Side-chain swaps in a nanobody against a bacterial PemK-like protein

The target is a bacterial PemK-like protein: MPLTFHPPTGTIVICDFGTGFVPPEMVKVRPVVIVSPRFRNRLGLCTVVPLSSTEPSPLERYHHLLSSGAYPPARSPMWAKCDMLSTVSLARLDRIKVRGEGGKRGYCTFQMPADDLQAIQQCVRVALGLMDN

The starting nanobody, numbered sequentially along its chain: QVQLQESGGGLVQAGGSLRLSCAASGSISSDDLGGWYRQAPGKQRELVAVIYRFVTFDADSVKGRFTISRDNAKNTVYLQMDSLRPEDTAVYYCNAKIPNGGGREYWGQGTQVTVSS

The predicted pose of the binder on its target:
């Protein structure tokens, strides 16, 4: 079931980039972190940063390596690719499928740890050319 | 130009400890992605641990036993290896990747770690 409201900033959800996106844009289903705040008059939209187990090549200052456990399903290093920041419809967003006890399907969201979220926000500023040195 | 030199390898009994060092011969910053990889005979090189800014990540096979750290004043990245097992026997390589460096990365020559039972 797609989301029907803007989740709190830092919420990790799944995003379907499959329809309407073209390479080299993100074109797959990926976890994302919500980086927009809830604005009273901005309905049906979230701004997101995709998360990926693919190590960025080349490595750039707008890439952030997530702390262990920041995305609990991860089995390898996870990166926030802050240059691929996108504004998407809530209709593209859904909760993350997780395995419950006995292999039963469940659905949940996760929260980005505060230090990782702060680093991602700085990496977004770098990606937009907004340097705070 | 950065050159990386590993040290601290050797022969150790199972359950023992070693500390590997990777000294850089140029400026290394906390903005560089530091890593340790290993390659056992007949196997592909595998990631052991990485350190980037305030974040570390350890591979599942070494989690809880190995700790990566960095001393920027000494331009050195460390791998503390505790509770060593024969399966940890490998050549260990350090790696540094430079952000905003056009894909620039550096590798050490490797140091042998042998864990006897």
């Amino acid at each position: 079931m797609p989301l029907t409201f803007h989740p709190p900033t830092g919420t990790i959800v799944i995003c379907d980039f499959g329809t309407g996106f073209v390479p080299p844009e993100m074109v797959k289903v990926r976890p994302v972190v919500i980086v927009s705040p809830r604005f009273r008059n901005r309905l049906g939209l979230c701004t997101v940063v995709p998360l990926s187990s693919t190590e960025p090549s080349p490595l750039e200052r707008y890439h952030h390596l997530l702390s262990s456990g920041a995305y609990p399903p991860a089995r390898s290093p996870m990166w926030a690719k802050c240059d691929m920041l996108s504004t998407v419809s809530l209709a593209r967003l859904d909760r993350i499928k997780v395995r419950g006890e006995g292999g039963k399907r469940g659905y949940c969201t996760f929260q980005m740890p505060a230090d990782d979220l702060q680093a991602i926000q700085q990496c977004v500023r770098v990606a937009l050319g907004l340097m705070d040195n | 130009q950065v050159q990386l030199q590993e040290s601290g390898g050797g022969l150790v009994q199972a359950g023992g400890s070693l500390r590997l060092s990777c000294a850089a011969s140029g400026s290394i910053s906390s903005d560089d992605l530091g890593g340790w990889y290993r390659q056992a005979p007949g196997k592909q090189r595998e990631l052991v641990a990485v350190i980037y800014r305030f974040v570390t990540f350890d591979a599942d096979s070494v989690k809880g036993r190995f700790t990566i750290s960095r001393d920027n004043a000494k331009n050195t990245v460390y791998l503390q290896m505790d509770s060593l097992r024969p399966e940890d026997t490998a050549v260990y390589y350090c790696n540094a990747k430079i952000p905003n460096g056009g894909g620039r990365e550096y590798w050490g020559q490797g140091t042998q770690v042998t864990v006897s039972s």

The structures and binding effects described here may be plausible, but all are computed rather than measured.

1. Carrying p.Gly101Glu, the nanobody is predicted to bind worse than the starting design, which is the initial baseline. Gly101 sits in CDR3 and only grazes target Leu59, and the glutamate finds no lasting partner. It may cost the loop some of glycine's backbone freedom while offering nothing in return. Gly101 stays.

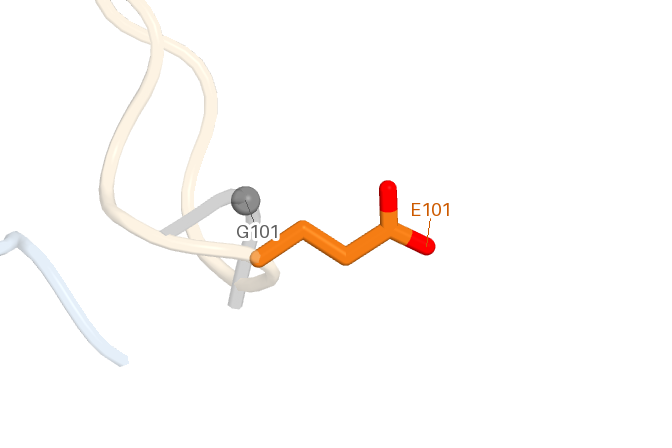
Close-up of p.Gly101Glu with the old side chain gray and the new one orange; target residues are blue in close-ups, but none is near enough to appear here. Only one of the repeated predictions is pictured each time, with dashes for its possible hydrogen bonds; the text goes by what most predictions agree on, which may be fewer bonds.

2. The p.Arg53Trp plus p.Phe57Tyr mutant is expected to bind far less avidly than the baseline. Both positions are in CDR2, where Arg53 lightly brushes target Arg61, His63 and Cys123, and Phe57 rests on target Ser76 and Pro77. The variant cannot be placed reliably on the target, so there are no new contacts to inspect. The bulky indole, the lost charge or the added hydroxyl could each be responsible, and neither swap is kept.

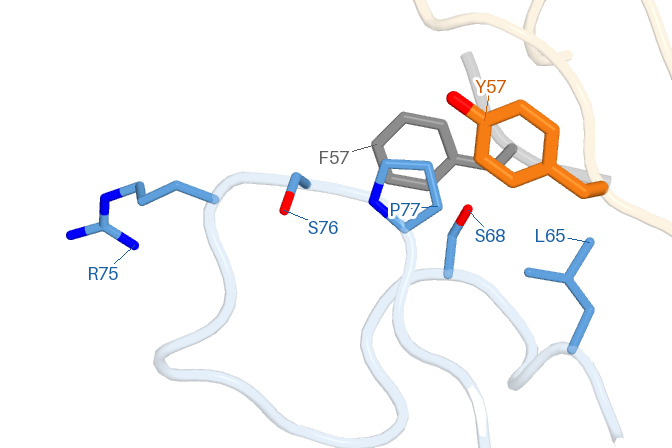
The p.Phe57Tyr swap with target Leu65, Ser68, Arg75, Ser76 and Pro77.

3. From what the model says, p.Leu33Phe likely diminishes binding. Leu33 in CDR1 lies against target Leu59 and Trp79, and phenylalanine keeps both partners. Over in CDR3, however, Asn100 loses its main-chain hydrogen bond to the backbone of target Leu59. My reading is that the rigid ring fits only by nudging its surroundings out of position. The baseline keeps leucine.

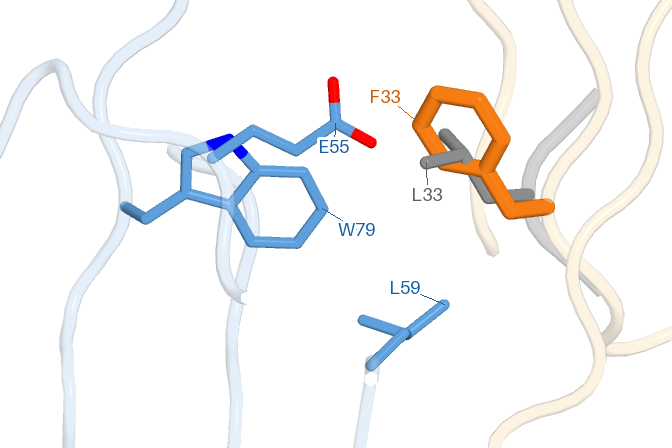
The p.Leu33Phe swap beside target Glu55, Leu59 and Trp79.

4. With p.Tyr52Glu, the nanobody is predicted to bind far worse than the baseline. The CDR2 tyrosine lies against target Leu65 and Trp79, whereas the glutamate variant has no dependable bound arrangement. A carboxylate is costly to pull out of water, and those two hydrophobic side chains probably offer little compensation. The swap is dropped.

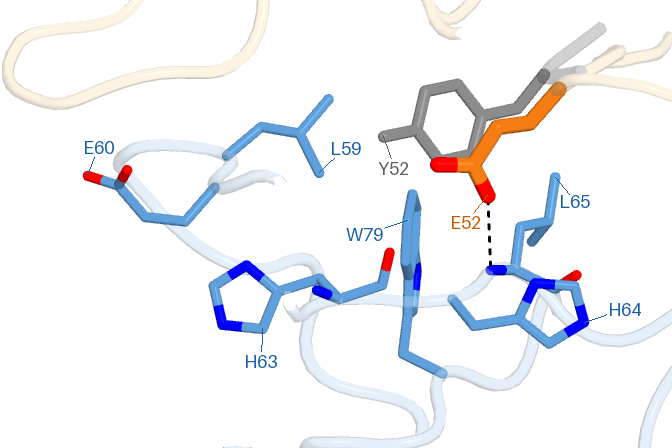
The p.Tyr52Glu swap among target Leu59, Glu60, His63, His64, Leu65 and Trp79.

5. The p.Leu33Asn mutant should, by prediction, bind much less avidly than the baseline. Leucine's contacts with target Leu59 and Trp79 give way to a complex too uncertain to interpret. Asparagine is close to leucine in shape but ends in a polar amide, which suggests that this position needs a stretch of nonpolar surface to lay against the target. Leu33 stays.

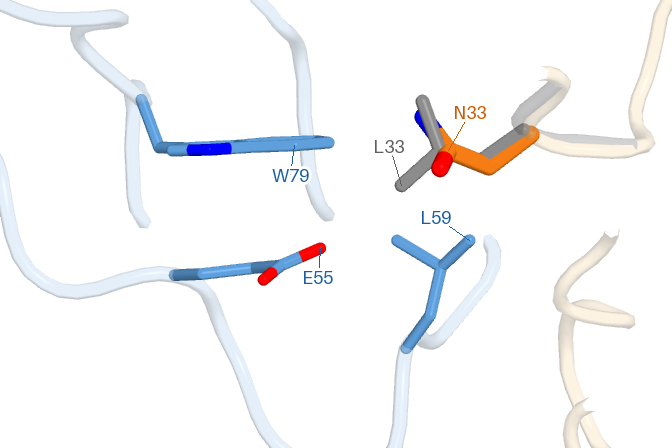
The p.Leu33Asn swap beside target Glu55, Leu59 and Trp79.

6. According to the model, p.Val55Thr likely enhances binding. Val55 in CDR2 lies along target Leu65, Leu66 and Ser67. Threonine preserves all three contacts and adds a hydrogen bond to the backbone of target Leu65. The two side chains have nearly the same branched shape, with a hydroxyl replacing a methyl, so the new bond is the likely source of the gain. This variant becomes the baseline.

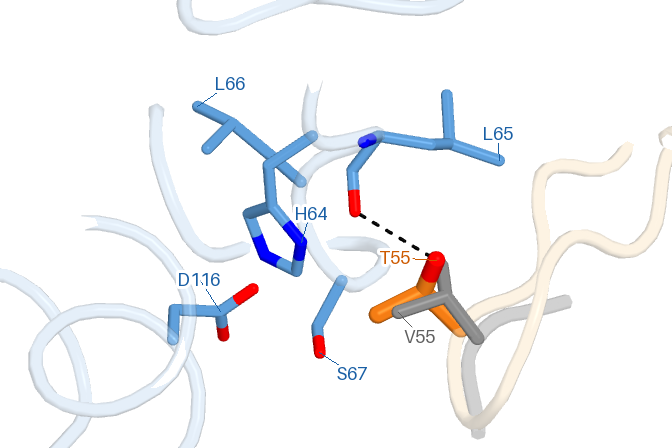
The p.Val55Thr swap with target His64, Leu65, Leu66, Ser67 and Asp116.

7. Carrying p.Phe57Trp, the nanobody is predicted to bind about as well as the baseline. Here Phe57 touches target Arg75, Ser76 and Pro77, and tryptophan holds on to the last two. Aromatic faces often sit well against proline, and apparently either ring can do that job, with no net benefit from the larger one. Phe57 is retained.

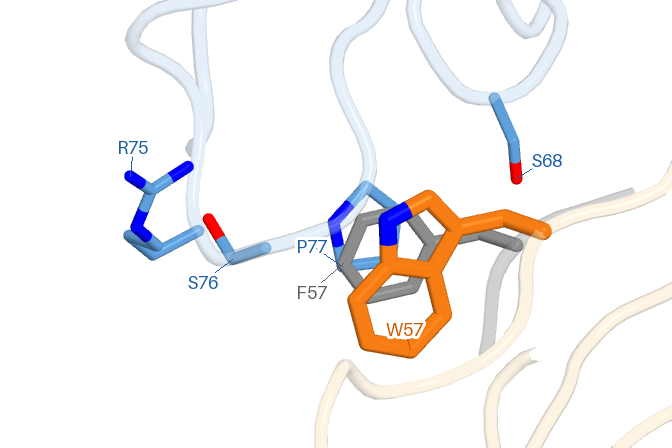
The p.Phe57Trp swap near target Ser68, Arg75, Ser76 and Pro77.

8. The p.Phe54Tyr plus p.Lys97Glu mutant is expected to bind less avidly than the baseline. Phe54 in CDR2 contacts target His64, Asp115 and Ala119, while tyrosine makes no persistent contact. In CDR3, Lys97 forms a salt bridge with target Glu55. Its replacement touches target Leu59 and hydrogen bonds to that residue's backbone, but puts a negative charge near target Glu55, as binder Glu105 now does too. Repulsion is a plausible cause, although its share cannot be separated from the lost packing at position 54. Both swaps are discarded.

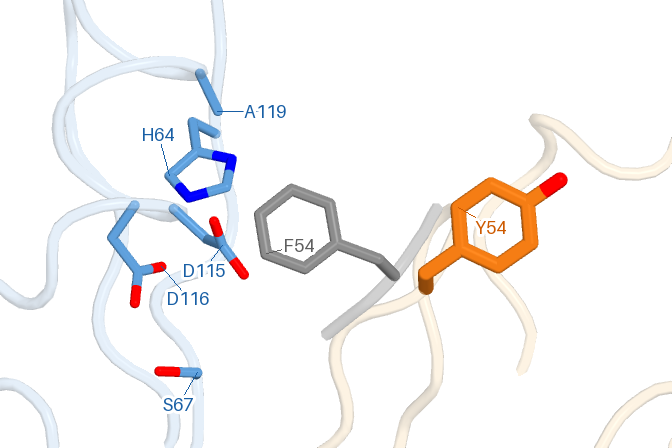
The p.Phe54Tyr swap with target His64, Ser67, Asp115, Asp116 and Ala119.

9. Going by the model, p.Pro99Leu likely strengthens binding. Pro99 in CDR3 contacts target Leu59 and Glu60, and leucine extends that coverage to target Arg61. Meanwhile, binder Leu33 trades its contact with target Leu59 for one with Glu55. Leucine's longer reach may help, as may freeing the loop from proline's ring. Leu99 joins Thr55 in the baseline.

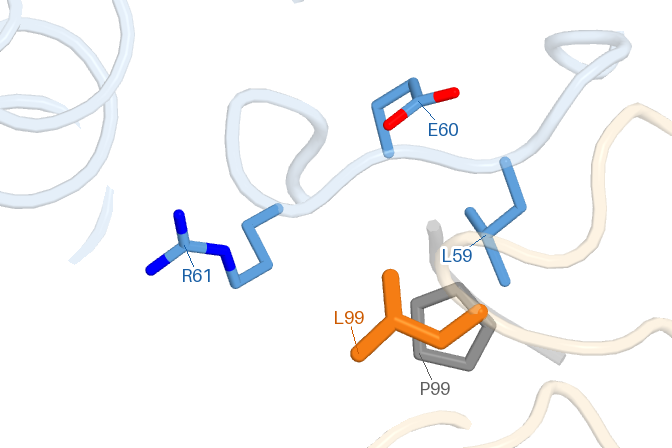
The p.Pro99Leu swap alongside target Leu59, Glu60 and Arg61.

10. With p.Ile98Thr, the nanobody is computed to bind worse than the baseline. Ile98 in CDR3 makes only glancing contact with target Leu59, and threonine has no stable contact at all. So small a difference hardly explains the result, though isoleucine's hydrophobic bulk might support the loop itself. Ile98 stays.

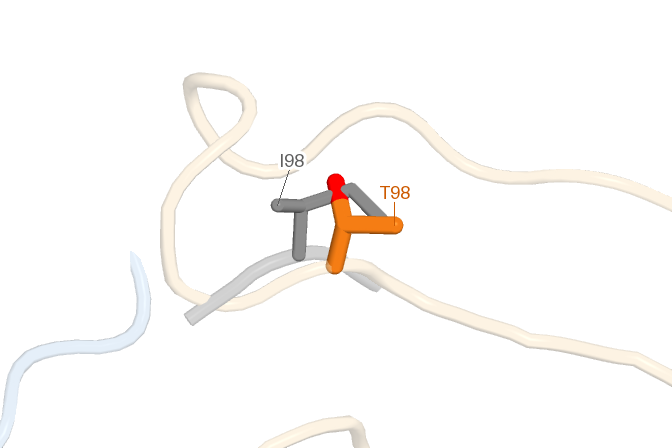
The p.Ile98Thr swap, with no target residue close enough to draw.

11. The p.Gly102Ile mutant is predicted to bind less avidly than the baseline. Both residues just skim target Pro58, so the contacts do not account for the loss. One possibility is that CDR3 takes a turn here that is easy for glycine and awkward for a beta-branched residue. Gly102 is kept.

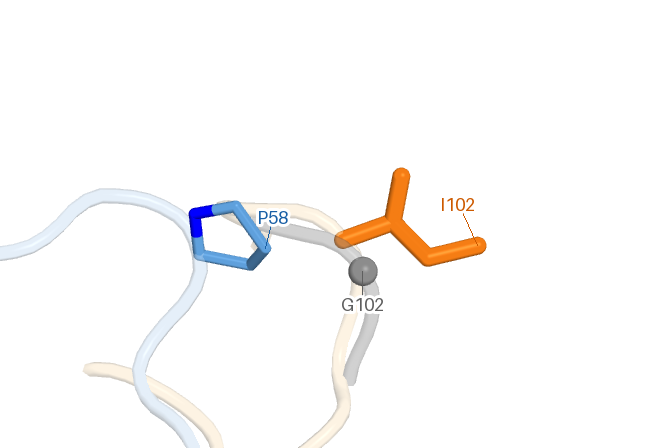
The p.Gly102Ile swap next to target Pro58.

12. From what the model says, p.Ile98Val together with p.Gly101Lys likely diminishes binding sharply. Both CDR3 positions lose their faint contact with target Leu59. In addition, binder Asn100 loses its backbone hydrogen bond to that leucine, and binder Phe57 comes away from target Arg75. Neither swap can be singled out, but together with variants 1, 10 and 11, this suggests that loop residues with little direct contact help position the ones that have more. The baseline is unchanged.

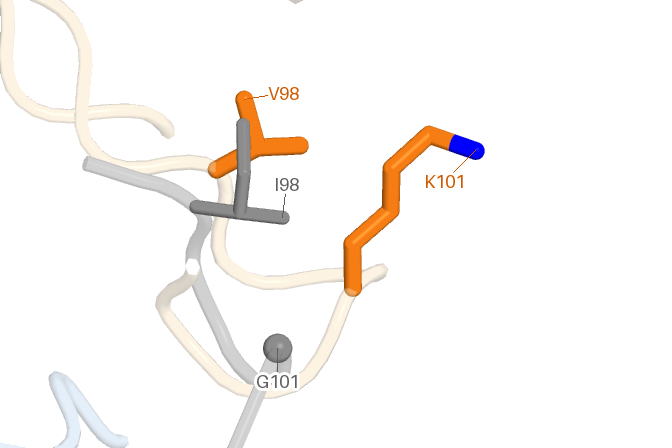
The p.Ile98Val and p.Gly101Lys swaps, with no target residue within drawing range.

13. Carrying p.Phe57Trp and p.Leu99Val, the nanobody is expected to bind much like the baseline. Trp57 again keeps target Ser76 and Pro77 but not Arg75, and Val99 covers target Leu59, Glu60 and Arg61 as leucine does. Elsewhere, binder Leu33 regains target Leu59, binder Thr56 gains a backbone hydrogen bond to target Ser68, and binder Val50 loses target Pro77. Since Trp57 alone is roughly neutral, valine seems an acceptable substitute at 99. With no clear gain, Phe57 and Leu99 remain.

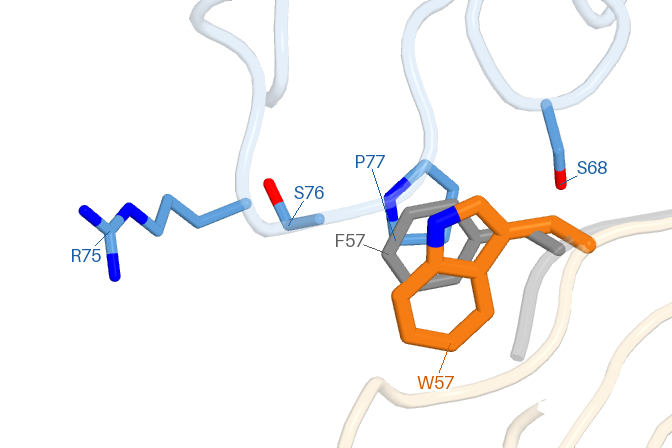
The p.Phe57Trp swap in this variant, with target Ser68, Arg75, Ser76 and Pro77.

14. The p.Leu33Arg plus p.Tyr52Arg mutant should, by prediction, bind more avidly than the baseline. Arg33 keeps leucine's contact with target Trp79 and turns simple packing against target Glu55 into a salt bridge. Arg52 keeps tyrosine's contacts with target Leu59, Leu65 and Trp79, and adds hydrogen bonds to the backbone of target Glu60 and His63. Nearby, binder Arg53 now bonds to the backbone of target Arg61 and His63, and binder Val50 reaches target Leu65, although binder Leu99 loses target Leu59. Arginine probably suits both sites because its hydrocarbon stem can cover nonpolar surface while its charged tip reaches oxygen atoms beyond. The gain belongs to the pair, and both enter the baseline.

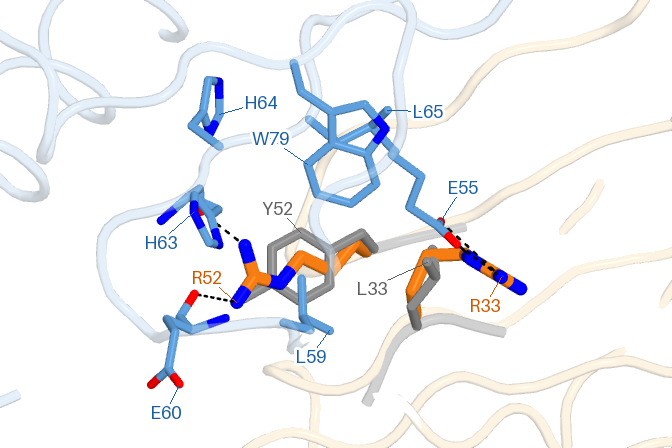
The p.Tyr52Arg and p.Leu33Arg swaps among target Glu55, Leu59, Glu60, His63, Leu65 and Trp79.

15. According to the model, p.Thr55Ile likely weakens binding. Isoleucine still touches target Leu65 and Ser67, but gives up target Leu66 and the hydrogen bond to the Leu65 backbone. Binder Lys63 also loses a hydrogen bond to target Ser68, and a new salt bridge from binder Asp31 to target Arg61 apparently cannot make up the difference. Threonine is thus favored over both valine and isoleucine, which points to its hydroxyl. Thr55 stays.

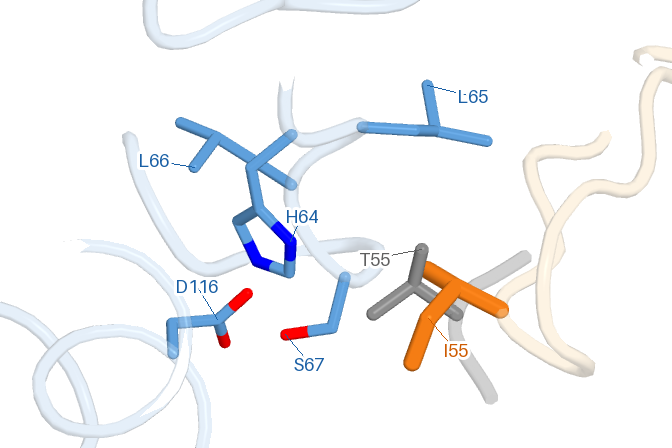
The p.Thr55Ile swap with target His64, Leu65, Leu66, Ser67 and Asp116.

16. With p.Arg52Trp and p.Phe57Leu, the nanobody is predicted to bind far worse than the baseline. No trustworthy placement on the target emerges. The swaps remove both the arginine that bonds to the backbone of target Glu60 and His63 and the ring that lies on target Arg75, Ser76 and Pro77. Either loss could matter, as could tryptophan's bulk, and neither swap is carried forward.

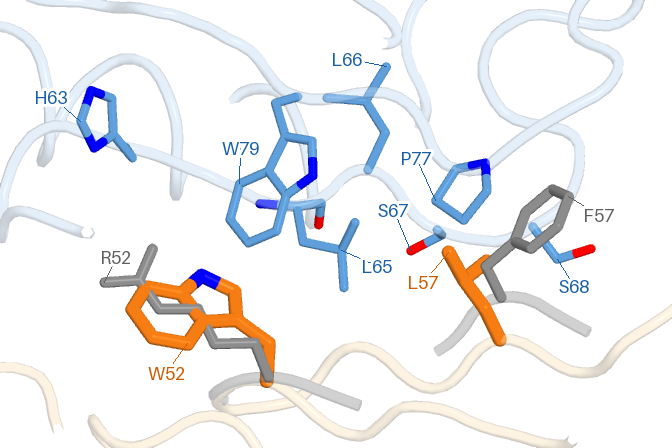
The p.Arg52Trp and p.Phe57Leu swaps with target His63, Leu65 through Ser68, Pro77 and Trp79.

17. The p.Arg52Phe mutant is expected to bind less avidly than the baseline. Phenylalanine maintains the packing against target Leu59, Leu65 and Trp79, but cannot donate arginine's hydrogen bonds to target Glu60 and His63. Binder Arg33, Val50 and Lys63 also lose their respective contacts with target Trp79, Pro77 and Ser68, while binder Thr56 gains a backbone bond to target Ser68 and binder Leu99 regains target Leu59. Covering the hydrophobic patch seems to be only part of what position 52 contributes, so Arg52 stays.

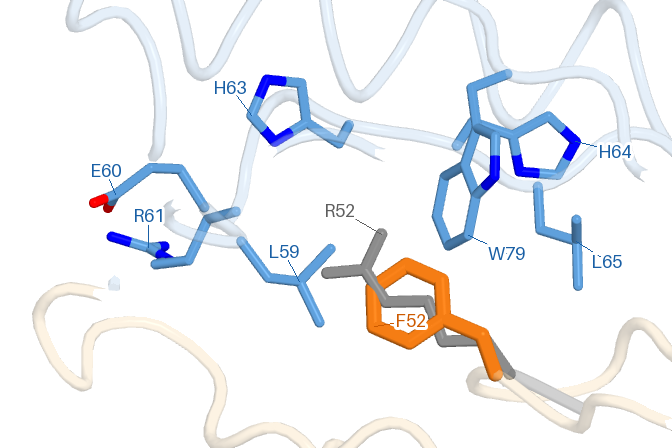
The p.Arg52Phe swap among target Leu59, Glu60, Arg61, His63, Leu65 and Trp79.

The best design overall carries p.Leu33Arg, p.Tyr52Arg, p.Val55Thr and p.Pro99Leu. Its interface is modelled with confidence, and it is predicted to bind far better than the starting nanobody.

Its sequence is: QVQLQESGGGLVQAGGSLRLSCAASGSISSDDRGGWYRQAPGKQRELVAVIRRFTTFDADSVKGRFTISRDNAKNTVYLQMDSLRPEDTAVYYCNAKILNGGGREYWGQGTQVTVSS

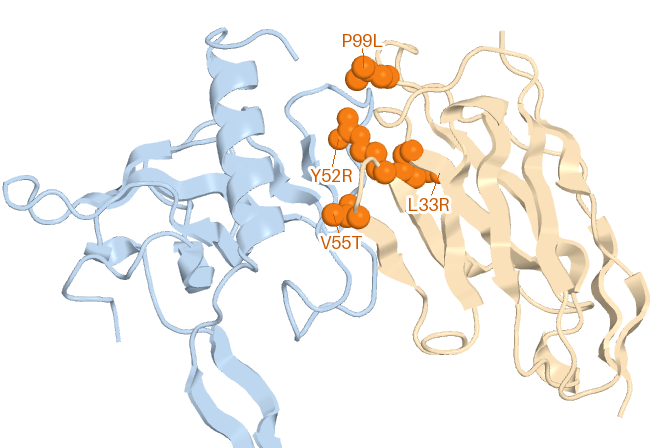
The whole final complex, with the target pale blue, the nanobody pale orange and the side chains that differ from the start shown as orange spheres.

For this target, the predictions favor a binder that covers the hydrophobic patch of target Leu59, Leu65 and Trp79 while hydrogen bonding to the neighboring backbone. CDR2 does much of this work. Its Arg52 supplies both packing and hydrogen bonds, Arg53 adds further backbone bonds, and Thr55 offers a small side chain with a well-placed hydroxyl. Binder position 57 does about equally well with phenylalanine or tryptophan against target Pro77. The framework contributes along the same edge, with binder Leu47, Asp60 and Lys63 meeting target Pro77, Arg75 and Ser68, respectively.

Near target Glu55, the predictions favor positive charge, supplied by binder Arg33 and Lys97, though both positions' charges were changed only in paired swaps. At binder position 99 they favor leucine, or probably valine, over proline for lying against target Glu60 and Arg61.

They argue against asparagine or phenylalanine at binder position 33, glutamate or a plain phenyl ring at 52, a purely nonpolar branched residue at 55, and probably extra negative charge near target Glu55. They also favor leaving binder Ile98, Gly101 and Gly102 alone: these residues scarcely meet the target, yet every variant that alters them is predicted to bind more weakly.